Designing a nanobody against an ABM domain protein

The target is an ABM domain-containing protein from Candidatus Marinimicrobia, possibly one domain of a longer chain. The site is almost entirely helical.

Target sequence: MIESIDEYVIKPEYRARFELTFGPGGAWDHMFSRCEGYRGTTVLRDTETPERFLVVNLWDSVEHRDKALKKHEEALSHVRTDLNAWTESEMYQGVFTVLVKAIVRPRHFGRQSSKERRY

Starting nanobody: QVQLVESGGGLVQAGGSLRLSCAASGITVSDASMAWYRQDPGKQRALVARIFFLGTIKYDDSVKGRFTISRDNAKNTVHLQMNSLKPEDTAVYYCNAYSIETNEHYWGQGTQVTVSS

This is the structural model for those sequences.
Amino acid sequence: MIESIDEYVIKPEYRARFELTFGPGGAWDHMFSRCEGYRGTTVLRDTETPERFLVVNLWDSVEHRDKALKKHEEALSHVRTDLNAWTESEMYQGVFTVLVKAIVRPRHFGRQSSKERRY
Amino acid sequence: QVQLVESGGGLVQAGGSLRLSCAASGITVSDASMAWYRQDPGKQRALVARIFFLGTIKYDDSVKGRFTISRDNAKNTVHLQMNSLKPEDTAVYYCNAYSIETNEHYWGQGTQVTVSS
Repeated sequence: MIESIDEYVIKPEYRARFELTFGPGGAWDHMFSRCEGYRGTTVLRDTETPERFLVVNLWDSVEHRDKALKKHEEALSHVRTDLNAWTESEMYQGVFTVLVKAIVRPRHFGRQSSKERRY
Repeated sequence: QVQLVESGGGLVQAGGSLRLSCAASGITVSDASMAWYRQDPGKQRALVARIFFLGTIKYDDSVKGRFTISRDNAKNTVHLQMNSLKPEDTAVYYCNAYSIETNEHYWGQGTQVTVSS
């Protein structure tokens, strides 16, 4: 399983549109949601630098990612034309192997007293 | 099925104006990359103007400042306002839609624009 990470610095007037592009029903979702090996997209905003974003795409493998990018290369070029018009800068961060993903499960709220819930 | 229907072509004198319209059905123009192309006899279609998925607009250099592409999302139409027309603007003009959902291009039947000197 791999993650690709792309950094963007987005002009203030386009930040909401940027977020929608990668959300459900957005252009990115339309391209990749049905592609084999695509697992999702997470958009992160820097807590100290609100103009800076990371777009994280999760894939089963580099091979799945490369196949999907080639299949949608024209659509991707159109979406990138829009994104480039909204971006002050773009810095590619890289492609990474996922080694560990630790998850903290929430407690059950309706059964607090003397009992714990198994997850 | 996707259908694109162009209108607004015709004969006009040099310096005049025309407004082309493209009515779409089976596709939402706000979700597509919409364009106008032109075709001269014996040549391939050439891009005149495009409005991209998220609203960025690009023009061929020969029409910048004279032509304006726009979308009317409420009417599901795309327009090409053609001002300061020249005889060299004479061509068949085609509406094009590129769908992100189908990864396909759709074409209208074309409308003739003729600019007389």

Numbering runs sequentially along each chain, without an antibody scheme. Initially, the binder's CDR1 meets target His78, CDR2 covers the patch around target Asp82, and CDR3 reaches target His30 and Ala75. Every structure and outcome here is computed, with no experiment behind it. At each step, a script swaps binder residues in the current lead, the best design so far.

Step 1. Problem: Is Tyr98Phe/Asn103Glu predicted to weaken or strengthen the grip? Solution: Strengthen it, and the pair becomes the current lead. Phe98 still rests against target Glu74, Ala75 and His78, although the tyrosine's hydrogen bond to the Ala75 backbone is gone. Glu103 trades a hydrogen bond to the target Lys71 backbone for one to His72, and packs against His72 and Ala75. Neither swap can be credited alone.

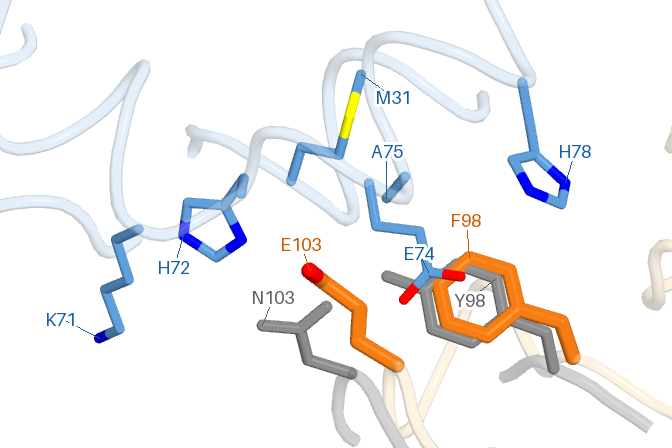
Tyr98Phe/Asn103Glu near target His72, Ala75 and His78, with old side chains gray, new ones orange and target residues blue. Each close-up shows one of several predicted models, with close polar atoms joined by dashes; only those that persist from model to model count as bonds in the text.

Step 2. Problem: Is Phe52Gln/Leu54Asn expected to bind worse? Solution: Yes, far worse. Gln52 hydrogen-bonds to target His78 and Asn54 to Asp82, but binder Thr56 loses its backbone bond to Asp82. The new polar contacts probably cannot repay the loss of hydrophobic side chains against target His78 and Trp86.

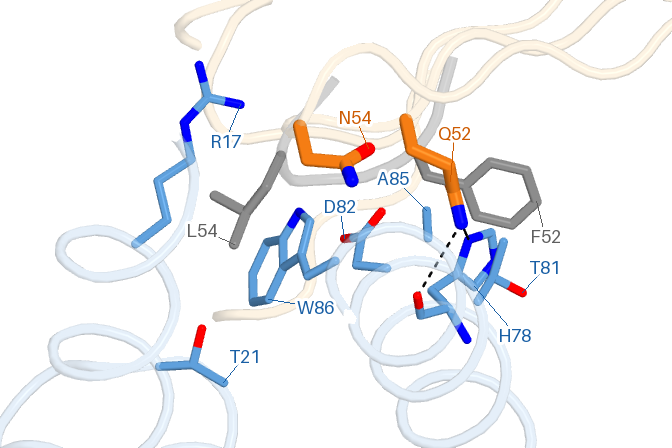
Phe52Gln/Leu54Asn near target His78, Asp82 and Trp86.

Step 3. Problem: True or false: Leu54His/Thr56Phe should favor binding in the model. Solution: False; it strongly disfavors it. Both original residues engage target Asp82, and the variant cannot be placed reliably. Losing the threonine hydroxyl may matter, but the swaps cannot be separated.

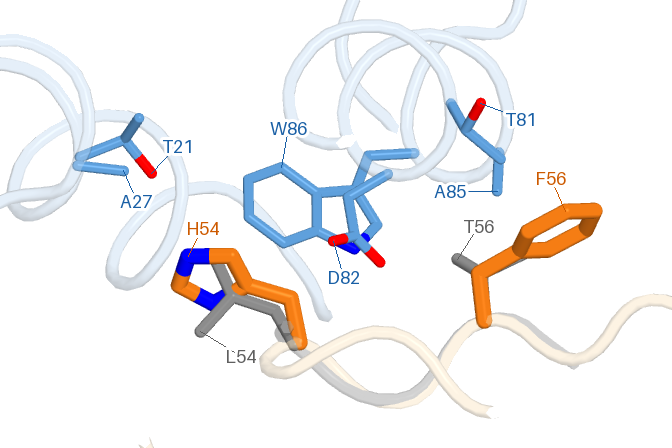
Leu54His/Thr56Phe laid onto the lead's pose near target Asp82 and Trp86.

Step 4. Problem: Does Ile100Leu loosen or tighten the predicted grip? Solution: Neither, and the lead stays. Both isomers lie against target Ala27 and His30, so this hydrophobic contact seems tolerant of a change in branching.

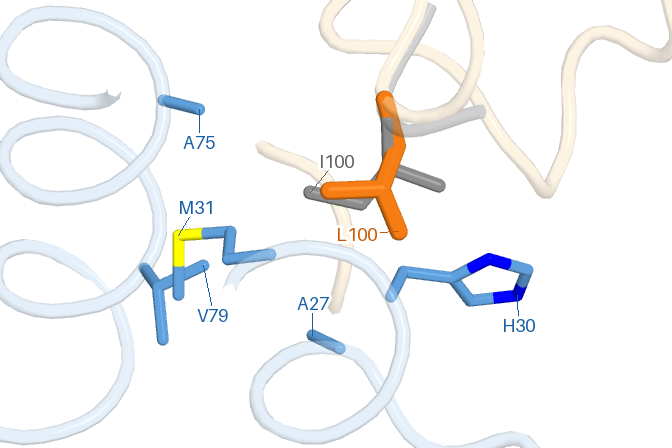
Ile100Leu near target Ala27 and His30.

Step 5. Problem: Will Phe98Val/Glu103Gln bind worse, as modelled? Solution: Yes, much worse. No dependable complex emerges. Valine removes the ring lying along target Glu74, Ala75 and His78, while glutamine removes the charge beside His72; either could contribute.

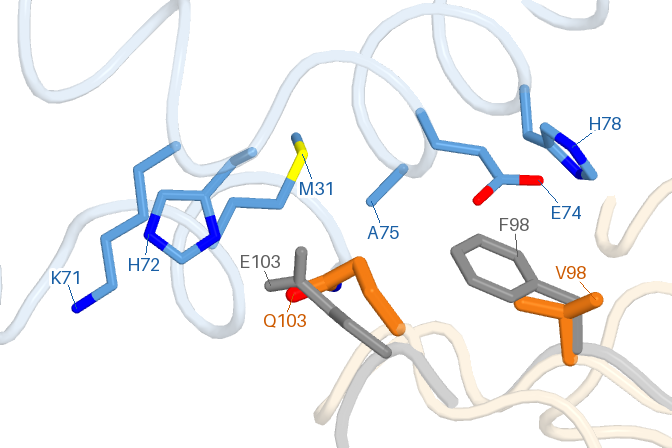
Phe98Val/Glu103Gln laid onto the lead's pose near target His72, Ala75 and His78.

Step 6. Problem: True or false: Thr56Lys is predicted to favor binding. Solution: False; it is a large setback. Lysine looks a natural partner for target Asp82, yet it keeps only the backbone bond and packing, losing threonine's side-chain hydrogen bond. A short, well-placed hydroxyl apparently beats a flexible positive charge.

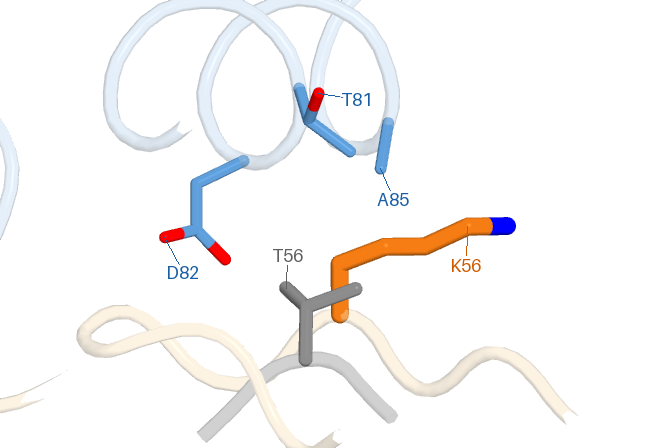
Thr56Lys near target Thr81, Asp82 and Ala85.

Step 7. Problem: Should we expect Arg50Tyr/Glu103Asp to weaken or strengthen the hold? Solution: Weaken it greatly. Tyr50 touches target His78 as arginine does. The shorter Asp103 still hydrogen-bonds to target His72 but no longer packs against it or Ala75. Lost reach may contribute, though neither swap is isolated.

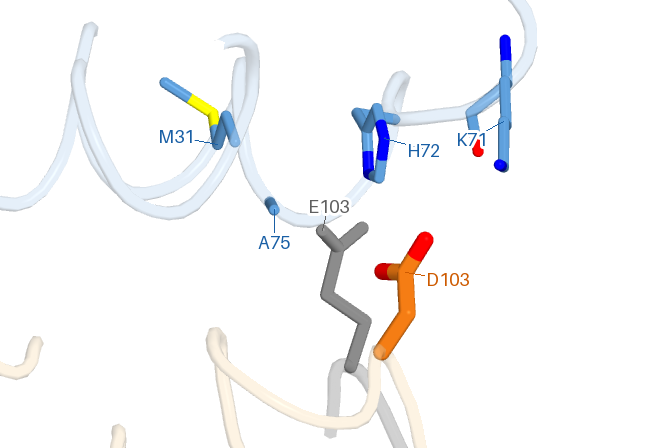
Glu103Asp near target His72 and Ala75.

Step 8. Problem: Is computed binding worse with Ser33Pro/Phe98Ile? Solution: Yes, by a wide margin, and the binding position becomes uncertain. Proline cannot supply serine's hydrogen bond to target His78, and isoleucine lacks the flat ring that lies against the same residue. Either loss could be responsible.

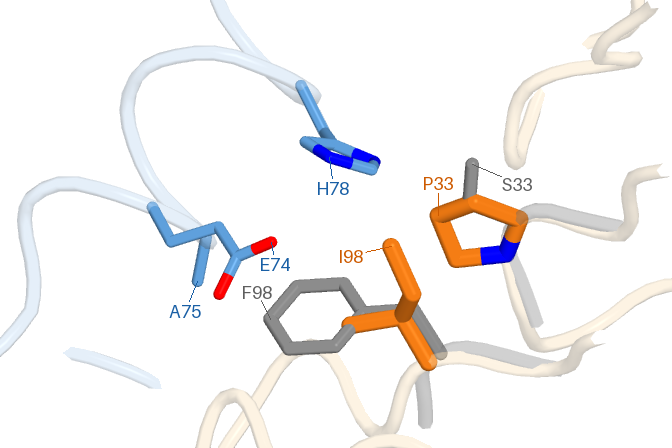
Ser33Pro/Phe98Ile laid onto the lead's pose near target Ala75 and His78.

Step 9. Problem: True or false: Glu101Arg should improve predicted binding. Solution: False; it is about the same, and the lead stays. Either side chain leans on target His30, suggesting that the sign of the charge matters little here.

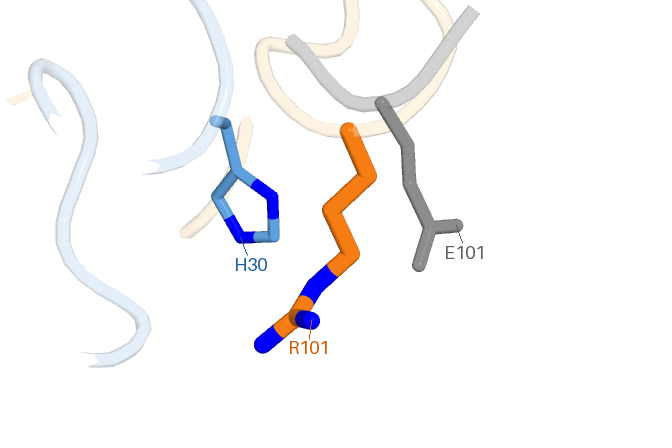
Glu101Arg beside target His30.

Step 10. Problem: Does Leu54Tyr weaken or strengthen the modelled grip? Solution: It strengthens it, and joins the current lead. Tyr54 keeps leucine's contacts with target Asp82 and Trp86 and adds packing against Thr21 and Ala27. Its side chain hydrogen-bonds to the Ala27 backbone, and a backbone hydrogen bond to target Arg17 appears. A large ring with a polar tip seems to fill this space and bridge the helices.

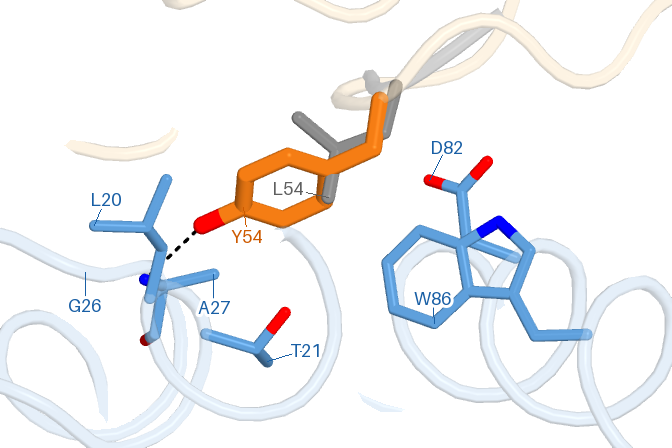
Leu54Tyr among target Thr21, Ala27, Asp82 and Trp86.

Step 11. Problem: Is Arg50Val/Phe98Leu predicted to bind worse? Solution: Yes, far worse, with no trustworthy placement on the target. Both original side chains touch target His78, and the smaller replacements may leave it poorly supported. Their separate effects are unknown.

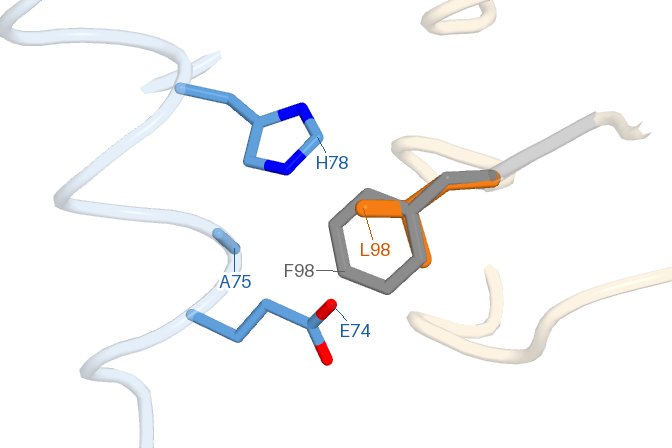
Phe98Leu laid onto the lead's pose near target Glu74, Ala75 and His78.

Step 12. Problem: True or false: Phe98His is expected to favor binding. Solution: False; it disfavors it sharply, and the model finds no convincing arrangement. This swap stands alone, so an aromatic ring as such is not enough. The surface along target Glu74, Ala75 and His78 probably wants a larger, less polar one.

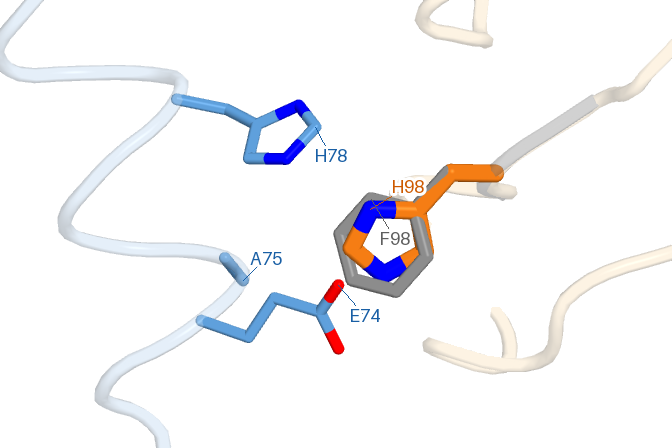
Phe98His laid onto the lead's pose near target Glu74, Ala75 and His78.

Step 13. Problem: Will Thr56Ile/Phe98Val loosen or tighten the computed hold? Solution: Loosen it severely, leaving the pose unresolved. Isoleucine is branched like threonine but has no hydroxyl for target Asp82, and valine again removes the ring beside His78. Both fit earlier losses, without showing which dominates.

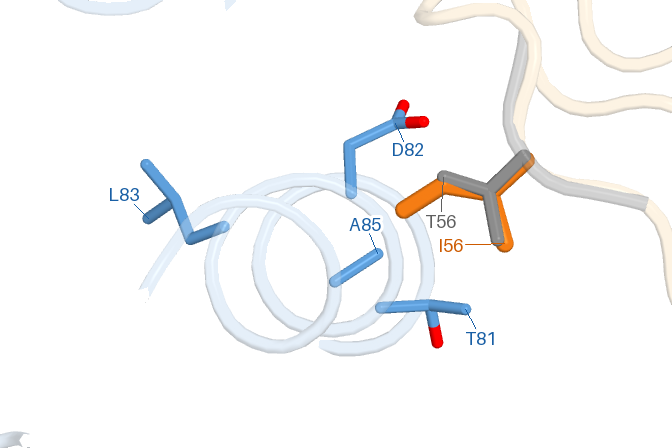
Thr56Ile laid onto the lead's pose near target Asp82 and Ala85.

Step 14. Problem: Should Ser33Phe bind worse in the prediction? Solution: Yes, much worse, and no reliable complex forms. Serine sits against target His78 and hydrogen-bonds to it. Phenylalanine cannot make that bond and is probably too bulky for the space.

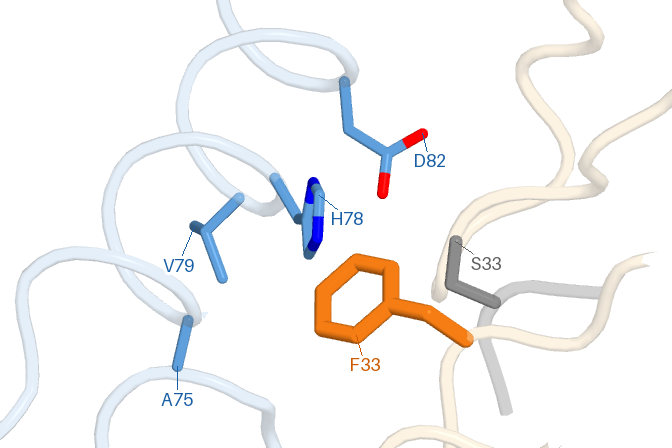
Ser33Phe near target Ala75, His78 and Val79.

Step 15. Problem: True or false: Glu103His would favor modelled binding. Solution: False; it is essentially unchanged, so Glu103 stays. Histidine keeps the hydrogen bond to target His72 and the packing on His72 and Ala75, and also touches Met31. A negative charge thus appears unnecessary.

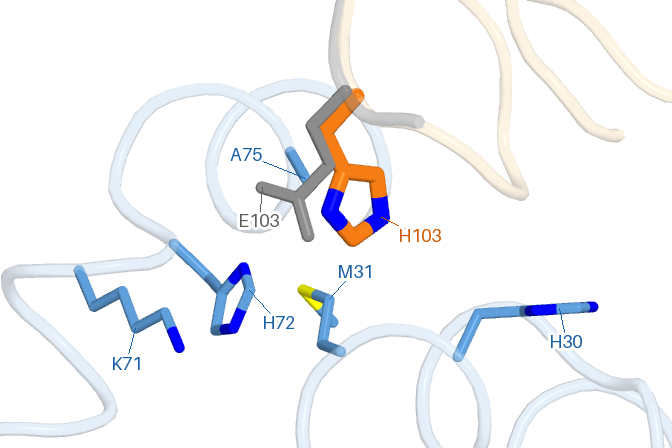
Glu103His near target Met31, His72 and Ala75.

Step 16. Problem: Is Phe52His expected to weaken or strengthen the grip? Solution: Weaken it. His52 keeps the packing against target His78 and Thr81 and adds a hydrogen bond to His78, while binder Lys58 loses touch with Thr81. As with glutamine, an extra polar bond seems a poor exchange for a hydrophobic ring.

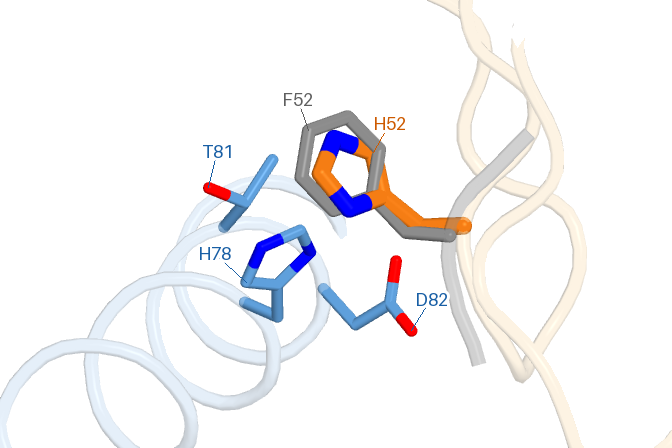
Phe52His near target His78 and Thr81.

Step 17. Problem: Is predicted binding worse with Glu101Leu? Solution: No, better, and the swap enters the current lead. The only partner is still target His30, so the contacts do not explain the gain. Perhaps a nonpolar side chain lies against that ring more easily than either charged one.

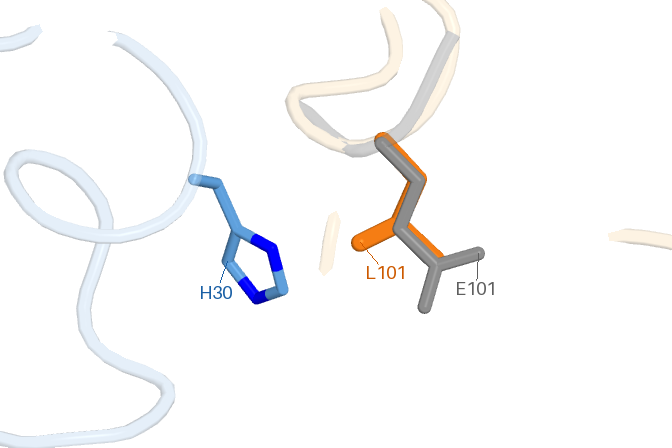
Glu101Leu beside target His30.

Step 18. Problem: True or false: Thr56Asp is computed to favor binding. Solution: False; it strongly disfavors it. The side-chain hydrogen bond to target Asp82 disappears, as with lysine, although binder Gly55 gains a backbone bond to that residue. Placing one carboxylate beside another probably adds repulsion.

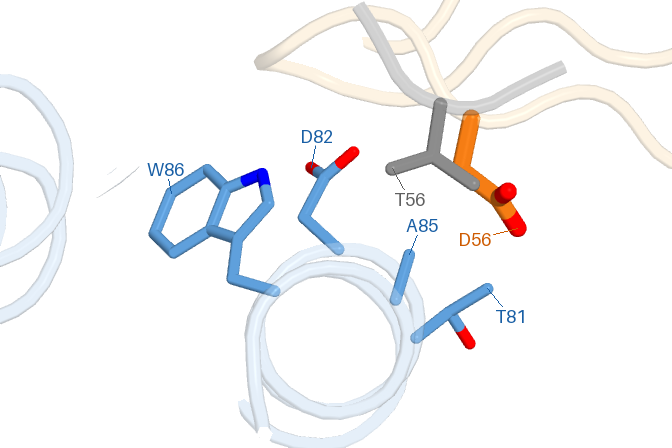
Thr56Asp near target Asp82 and Ala85.

The best design overall carries Leu54Tyr/Tyr98Phe/Glu101Leu/Asn103Glu. Its predicted binding is far better than the starting nanobody's, and its interface is modelled with confidence.

Final nanobody: QVQLVESGGGLVQAGGSLRLSCAASGITVSDASMAWYRQDPGKQRALVARIFFYGTIKYDDSVKGRFTISRDNAKNTVHLQMNSLKPEDTAVYYCNAFSILTEEHYWGQGTQVTVSS

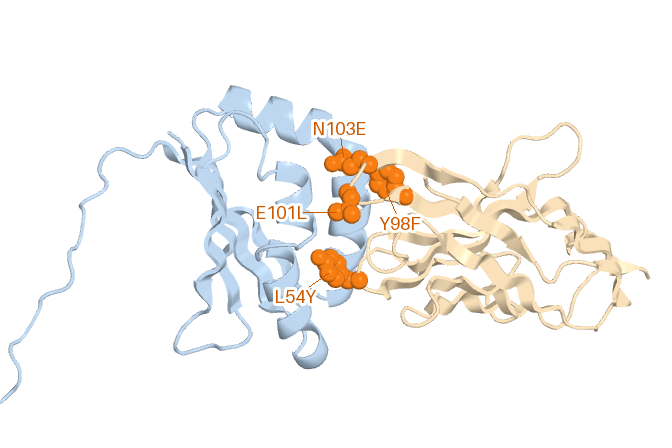
The final complex, with the target pale blue, the binder pale orange and side chains that differ from the start as orange spheres.

So what does this target want? The predictions favor an interface built around target His78 and Asp82. At His78, they favor small, hydrogen-bonding Ser33 and the hydrophobic rings of Phe52 and Phe98 on the binder. Binder Arg50 also touches His78, but is never swapped alone. At Asp82, they favor the binder's CDR2 backbone bonds and Thr56 hydroxyl, with Tyr54 reaching from target Trp86 across to Ala27.

The edge near target His30 and His72 is more forgiving: isoleucine or leucine suits binder position 100, leucine does best at 101, and glutamate or histidine serves at 103. The predictions argue against bulk at 33, polar replacements at 52, either charge at 56, and histidine at 98, where aliphatic side chains also fare badly, though only in paired swaps.